# Minibinder variants against a Flavobacteriaceae beta-lactamase family protein

The target was a beta-lactamase family protein from Flavobacteriaceae.

Target sequence: MNLTQYMFLAFLSFTISCCYAQKDIDAFLKEQHQNGKLNGNILVIKEGKTLYNQSFGYANATKTEKLTKNHRFNIGSIYKEFPAVAIMQLQEKGMLNTDDKITKYLDNLPQWAQQISITQLLQYSSGLPRVNWGKYFKNNQNITENDLFKDLSAIKELEFQPGTDYIYTNYSPLLLIKIIEQVTQLDYTTYLHKHIFEPFGLTSTILNQQYPYLNTPLMAIPFDDNFKQDQYKFNVPYLLMAATVGDLSQWLQQLHTFKIINKESLRFISNKFEKEGNVQAPLGFCDWQDGVVLEHSHHGSSGNYEGIIRRFPKEKLMIIILTNQKHGNVRDLSNRIHEIVR

Starting binder sequence: VDVRQRIAQLLFVADSDSPDLFADKRAYDLIKLLEAMGKVEMNDDIFNFLFDYLAKELEDSKRWANLTDEDIEKEADKALREYEEWKKRKGR

All structures, and all gains, losses and ties in binding, were computed rather than measured.

## D20I

In the starting design, the first baseline, binder loop residue D20 rested against target V279. In the computational screen, D20I was predicted to weaken binding greatly. The mutant could not be placed reliably on the target, suggesting that the loop depended on aspartate's polarity or backbone preferences.

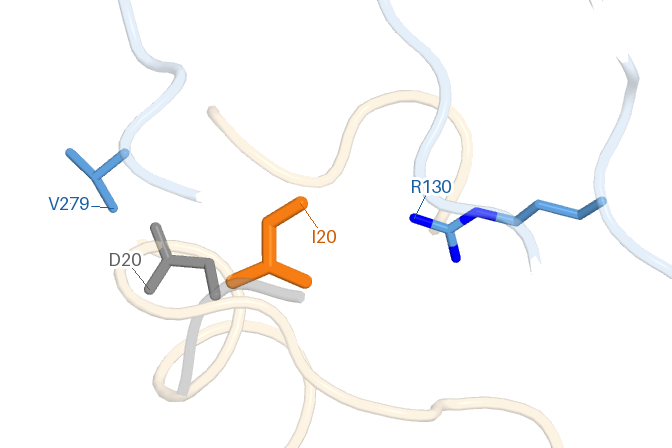
D20I near target R130 and V279, with the old side chain gray, the new one orange and target residues blue. Throughout, dashed lines are the polar contacts of just the one model drawn; only those that persist from model to model count as bonds in the text.

## S16D/D20L/F22A

Binder S16 in helix 1 touched target W133, D20 met target V279, and F22 in helix 2 lay against target R331. Much weaker binding was computed for S16D/D20L/F22A. No dependable complex emerged. A hydrophobic residue at position 20 may again have contributed, although the edits were not separated.

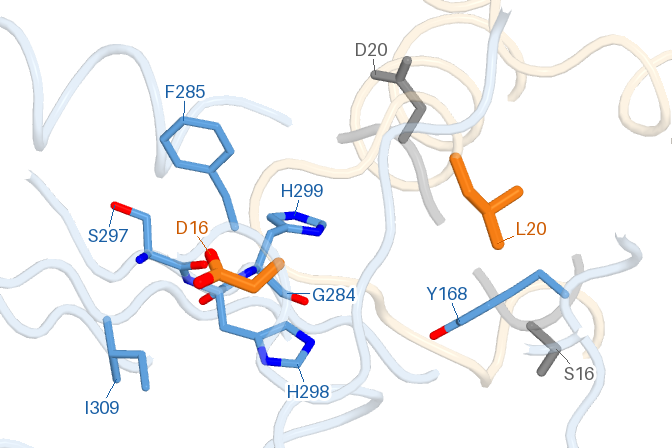
S16D and D20L overlaid on the baseline pose, with target Y168, F285 and H299.

## R6V/A8L/L21R

In binder helix 1, R6 hydrogen-bonded to target N140 and the F137 backbone, while A8 sat against target D230 and Y232. L21 in helix 2 contacted target H299 and R331. Against the target, R6V/A8L/L21R was predicted to perform far worse than the baseline. Its placement was uncertain, possibly because valine cannot make side-chain hydrogen bonds or because the new arginine repelled target R331.

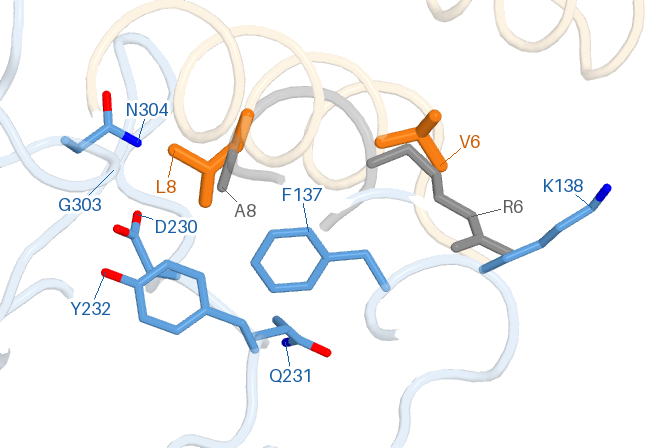
A8L and R6V with target F137, K138, D230 and Y232.

## A8H/Y28D/D52Y

Binder A8 faced target D230 and Y232. Y28 in helix 2 lay along target K326, H327 and G328, hydrogen-bonding to the K326 backbone, and D52 in helix 3 formed a salt bridge with target K138. With A8H/Y28D/D52Y, predicted affinity decreased sharply. No reliable binding mode remained, plausibly because an aromatic surface and a charge pair were removed together.

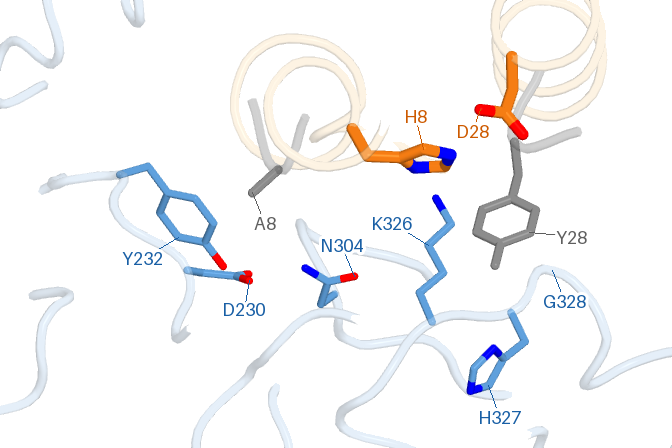
A8H and Y28D with target D230, Y232, K326 and H327.

## D17T

Binder D17, at the end of helix 1, leaned on target R130 and hydrogen-bonded to it through its own backbone. Modelled binding went up with D17T, which became the baseline. Threonine kept both contacts, and binder E59 gained a salt bridge to target R130, while binder R6 lost its bond to target N140. Removing a nearby negative charge may have let E59 approach the arginine.

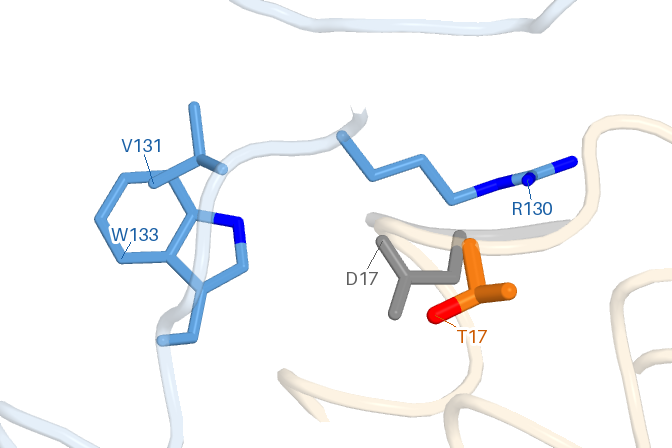
D17T with target R130, V131 and W133.

## Q5L/N48Q/D52Q

Binder Q5 in helix 1 touched target Q231. In helix 3, N48 contacted target K138 and D52 paired with its charge. Q5L/N48Q/D52Q was predicted to be strongly unfavorable. The complex was too uncertain to inspect, but neutralizing D52 or putting leucine in a polar setting could have been costly.

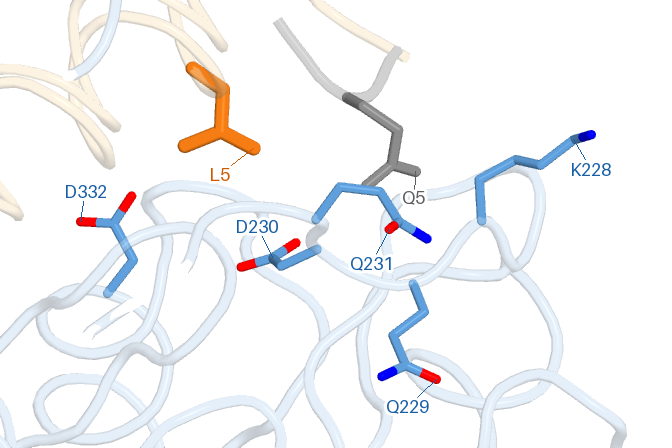
Q5L overlaid on the baseline pose, with target K228, D230 and Q231.

## S18Y/D24G/E59F

Binder loop residue S18 grazed target Y168. D24 in helix 2 touched target H299 and paired with K326, close to the like-charged target E306. E59 in helix 3 paired with target R130. The screen predicted that S18Y/D24G/E59F would weaken binding severely. No clear pose was found. The edits removed two salt-bridging groups, and glycine may also have loosened helix 2.

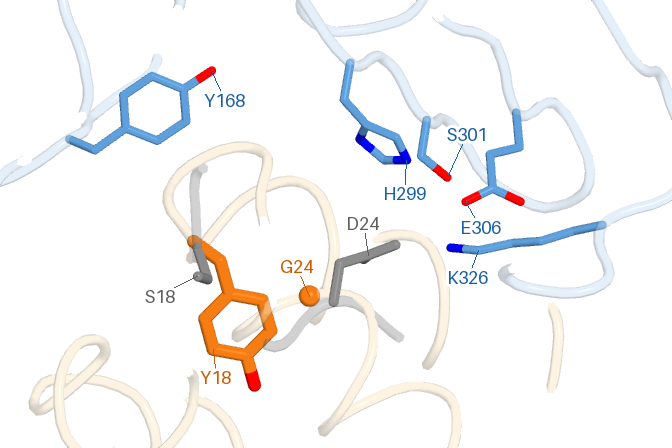
D24G and S18Y with target Y168, H299, E306 and K326.

## R4K/R6K/D20E

Binder R4 in helix 1 lay against target D224 and K228, R6 bonded to the target F137 backbone, and D20 touched target V279. Computed binding for R4K/R6K/D20E was far weaker. The pose became unreliable although every charge was preserved, suggesting that side-chain length or shape mattered at one or more of these positions.

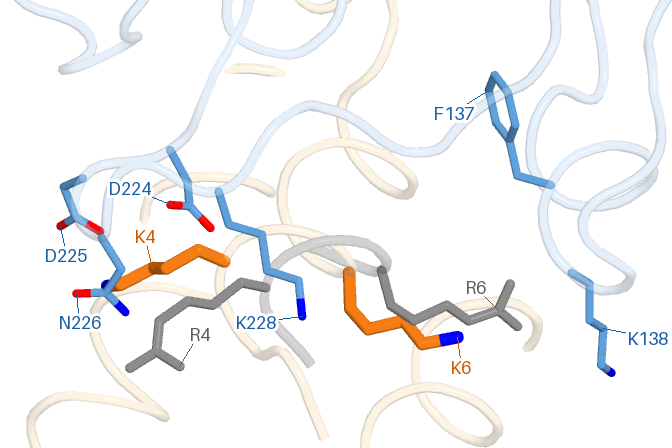
R4K and R6K with target F137, K138, D224 and K228.

## A8S/Y28F/D52K

Binder A8 adjoined target D230 and Y232, Y28 bonded to the target K326 backbone, and D52 paired with target K138. A8S/Y28F/D52K was expected to perform much worse than the baseline. Its contacts could not be assigned with confidence. Loss of the tyrosine hydroxyl and repulsion between the new lysine and target K138 were both plausible causes.

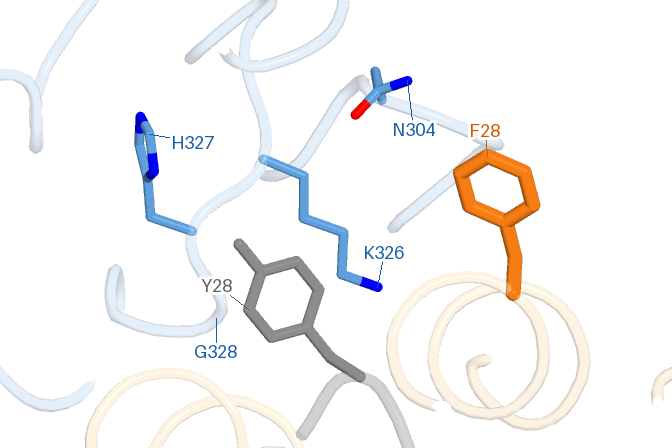
Y28F overlaid on the baseline pose, with target N304, K326, H327 and G328.

## L21A/F22A/D24N

In binder helix 2, L21 contacted target H299 and R331, F22 only brushed R331, and D24 sat among target H299, E306 and K326. With L21A/F22A/D24N, predicted affinity increased, and all three edits joined D17T in the baseline.

Both alanines kept their predecessors' partners. N24 still touched target H299, giving up the salt bridge but escaping the like charge of target E306. Binder Q9, L11 and K25 gained contacts with target Y232, K326 and G328, respectively, while binder D20 left target V279 and binder D15 lost its bond to target G303. Less bulk and repulsion may have let the helices settle better, though no edit was isolated.

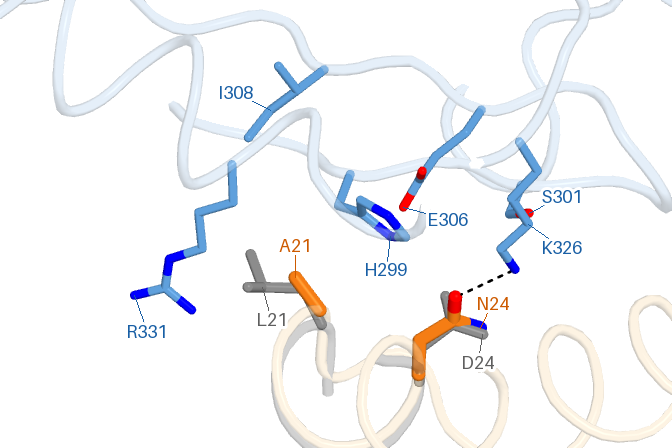
D24N and L21A with target H299, E306, K326 and R331.

## D15Y/T17W/P19M

Binder D15 in helix 1 hydrogen-bonded to target S301 and the S302 backbone and paired with target K326. T17 held target R130, and loop residue P19 lay against target Y168 and Q280. Modelled binding went down steeply with D15Y/T17W/P19M.

Y15 contacted target S77, L239, S301 and S302 but made none of the polar bonds. W17 only skimmed target R130 and W133, binder E59 lost its salt bridge, and M19 kept proline's partners. The added bulk apparently could not replace the lost polar interactions.

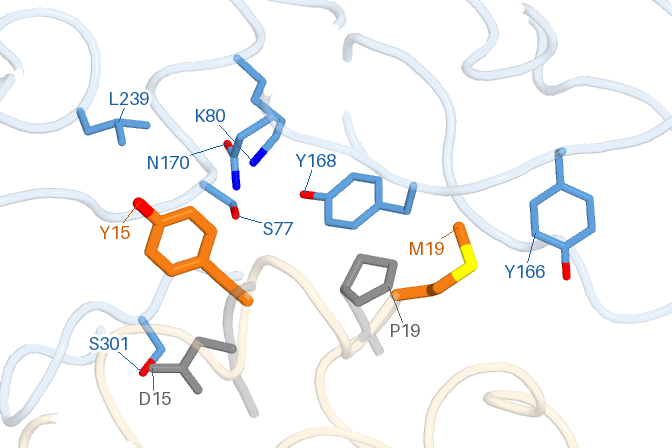
D15Y and P19M with target S77, Y168, L239 and S301.

## K62N

Binder K62 in helix 4 formed a salt bridge with target E276. K62N had essentially no predicted effect and was not kept. Asparagine only grazed target G277, while binder D15 regained its bond to the target G303 backbone. The salt bridge probably contributed little, or its loss was offset.

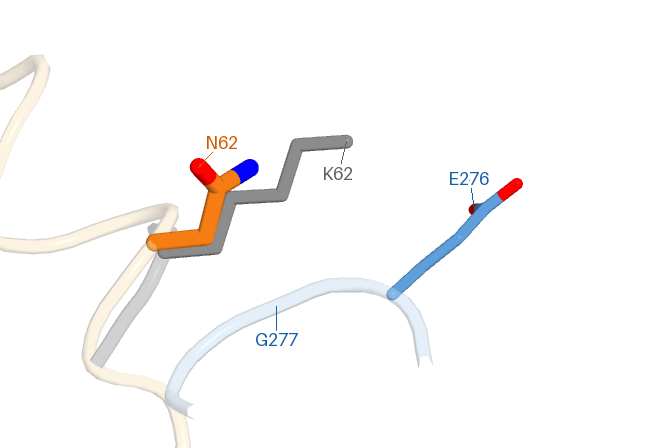
K62N with target E276 and G277.

## Q5K/P19E/A22G

Binder Q5 hydrogen-bonded to target N140 and touched Q231, P19 met target Y168 and Q280, and A22 scarcely reached target R331. In the screen, Q5K/P19E/A22G was predicted to weaken binding greatly. No trustworthy pose resulted. Removing proline and adding glycine may have made the loop and helix 2 too flexible, and lysine may have suited position 5 poorly.

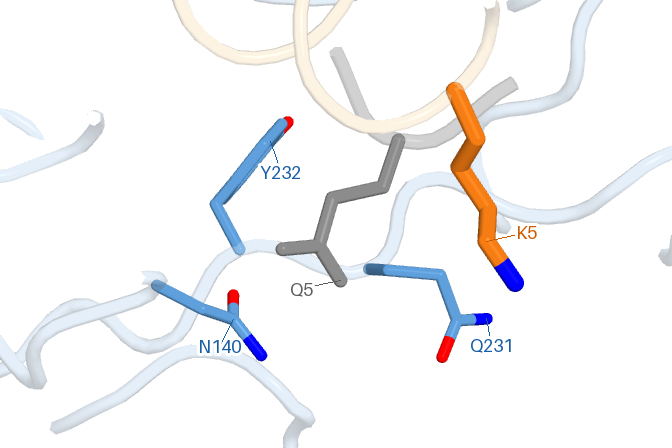
Q5K with target N140, Q231 and Y232.

## R6E/A8L/K25R

Binder R6 bonded to the target F137 backbone, A8 faced target D230 and Y232, and K25 in helix 2 touched target G328. Weaker binding was computed for R6E/A8L/K25R.

E6 lost the backbone bond but paired with target K138, and R25 added a salt bridge to target D332. L8 reached target G303, while binder L11 lost target G303 and K326 and binder Q9 lost target Y232. Leucine may have displaced its helix 1 neighbors, outweighing the new charge pairs.

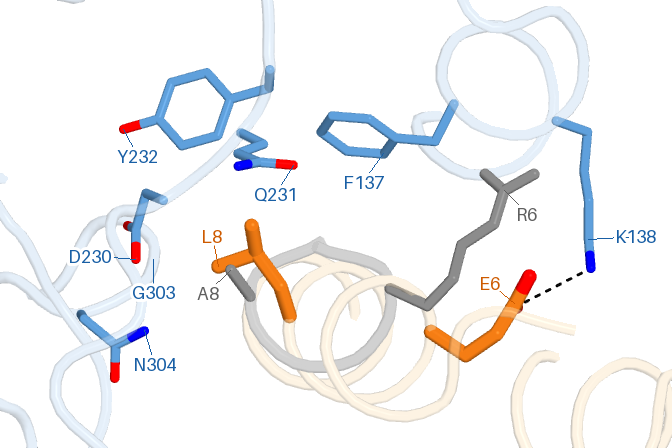
A8L and R6E with target K138, D230, Y232 and G303.

## N48D

Binder N48 in helix 3 rested against target K138. The N48D mutant was predicted to perform on par with the baseline, which was retained. Aspartate kept the contact without forming a salt bridge, which may explain why the extra charge brought no clear benefit.

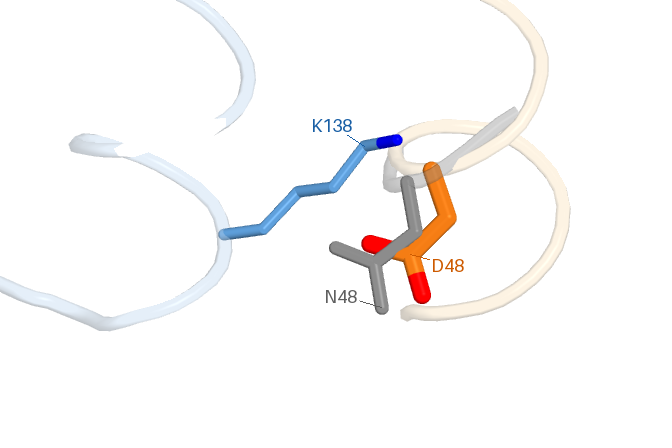
N48D with target K138.

## F12Y

Binder F12 in helix 1 nestled among target W133, F137 and F234. With F12Y, predicted affinity roughly matched the baseline, and the edit was not adopted. Tyrosine kept these partners and reached target S302. Binder D15 gained a bond to target G303, while binder Q9 lost target Y232. The aromatic patch seemed to tolerate the hydroxyl without rewarding it.

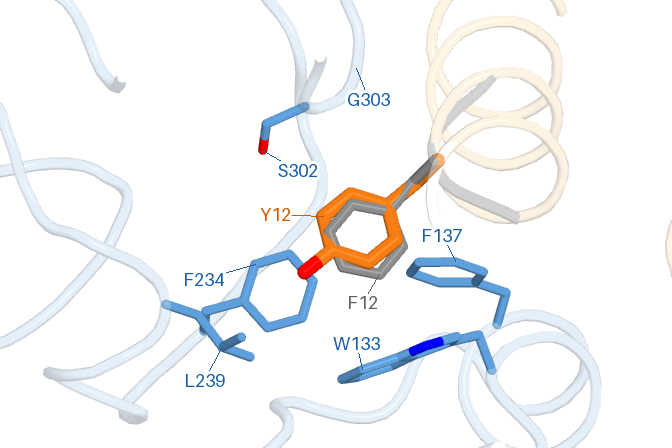
F12Y with target W133, F137, F234 and S302.

## R4A/D15S/N48D

Binder R4 paired with target D224 and touched K228, D15 engaged target S301, S302 and K326, and N48 met target K138. Modelled binding went up with R4A/D15S/N48D, which became the baseline.

A4 still touched target K228, S15 hydrogen-bonded to the target S301 backbone, and D48 stayed against target K138. Binder F12 gained target Y232, but the salt bridges at positions 4 and 15 disappeared, as did a bond from binder S16 to target W133. These contacts did not readily explain the gain. Because N48D alone had been neutral, R4A, D15S or the combination was probably responsible.

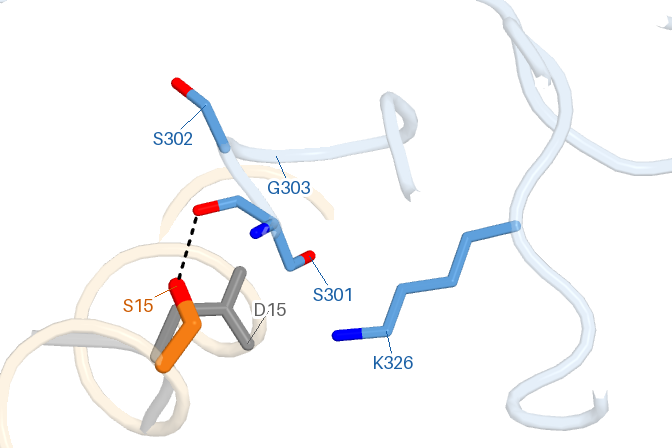
D15S with target S301, S302, G303 and K326.

## D17T with L21A/F22A/D24N and R4A/D15S/N48D

The best design carried these seven edits. It had a confidently modelled interface and was predicted to bind far better than the start.

Final binder sequence: VDVAQRIAQLLFVASSTSPDAAANKRAYDLIKLLEAMGKVEMNDDIFDFLFDYLAKELEDSKRWANLTDEDIEKEADKALREYEEWKKRKGR

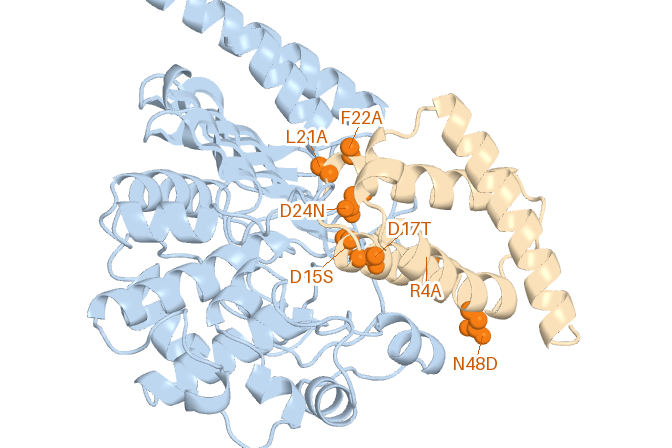
The final complex, with the target pale blue, the binder pale orange and side chains that differ from the start as orange spheres.

## What the predictions favored

The predictions favored an aromatic residue at binder position 12, against target W133, F137, Y232 and F234, and tyrosine at 28, along target K326 to G328. The better designs also held binder Q5 and R6 as hydrogen-bond partners, L11 and P19 for packing, and acidic D52 and E59 opposite target K138 and R130.

Elsewhere on the binder, small or neutral side chains fared well: alanine at 4, 8, 21 and 22, serine at 15, threonine at 17 and asparagine at 24. Only D17T was isolated as a gain, so the other preferences remained tentative. More salt bridges did not reliably mean tighter predicted binding.

The predictions argued against replacing binder D20, enlarging A8 or removing the charge of D52, since every mutant with such an edit fared worse. Glycine in helix 2 and bulky aromatics at 15, 17 or 18 also accompanied large losses, though always alongside other edits.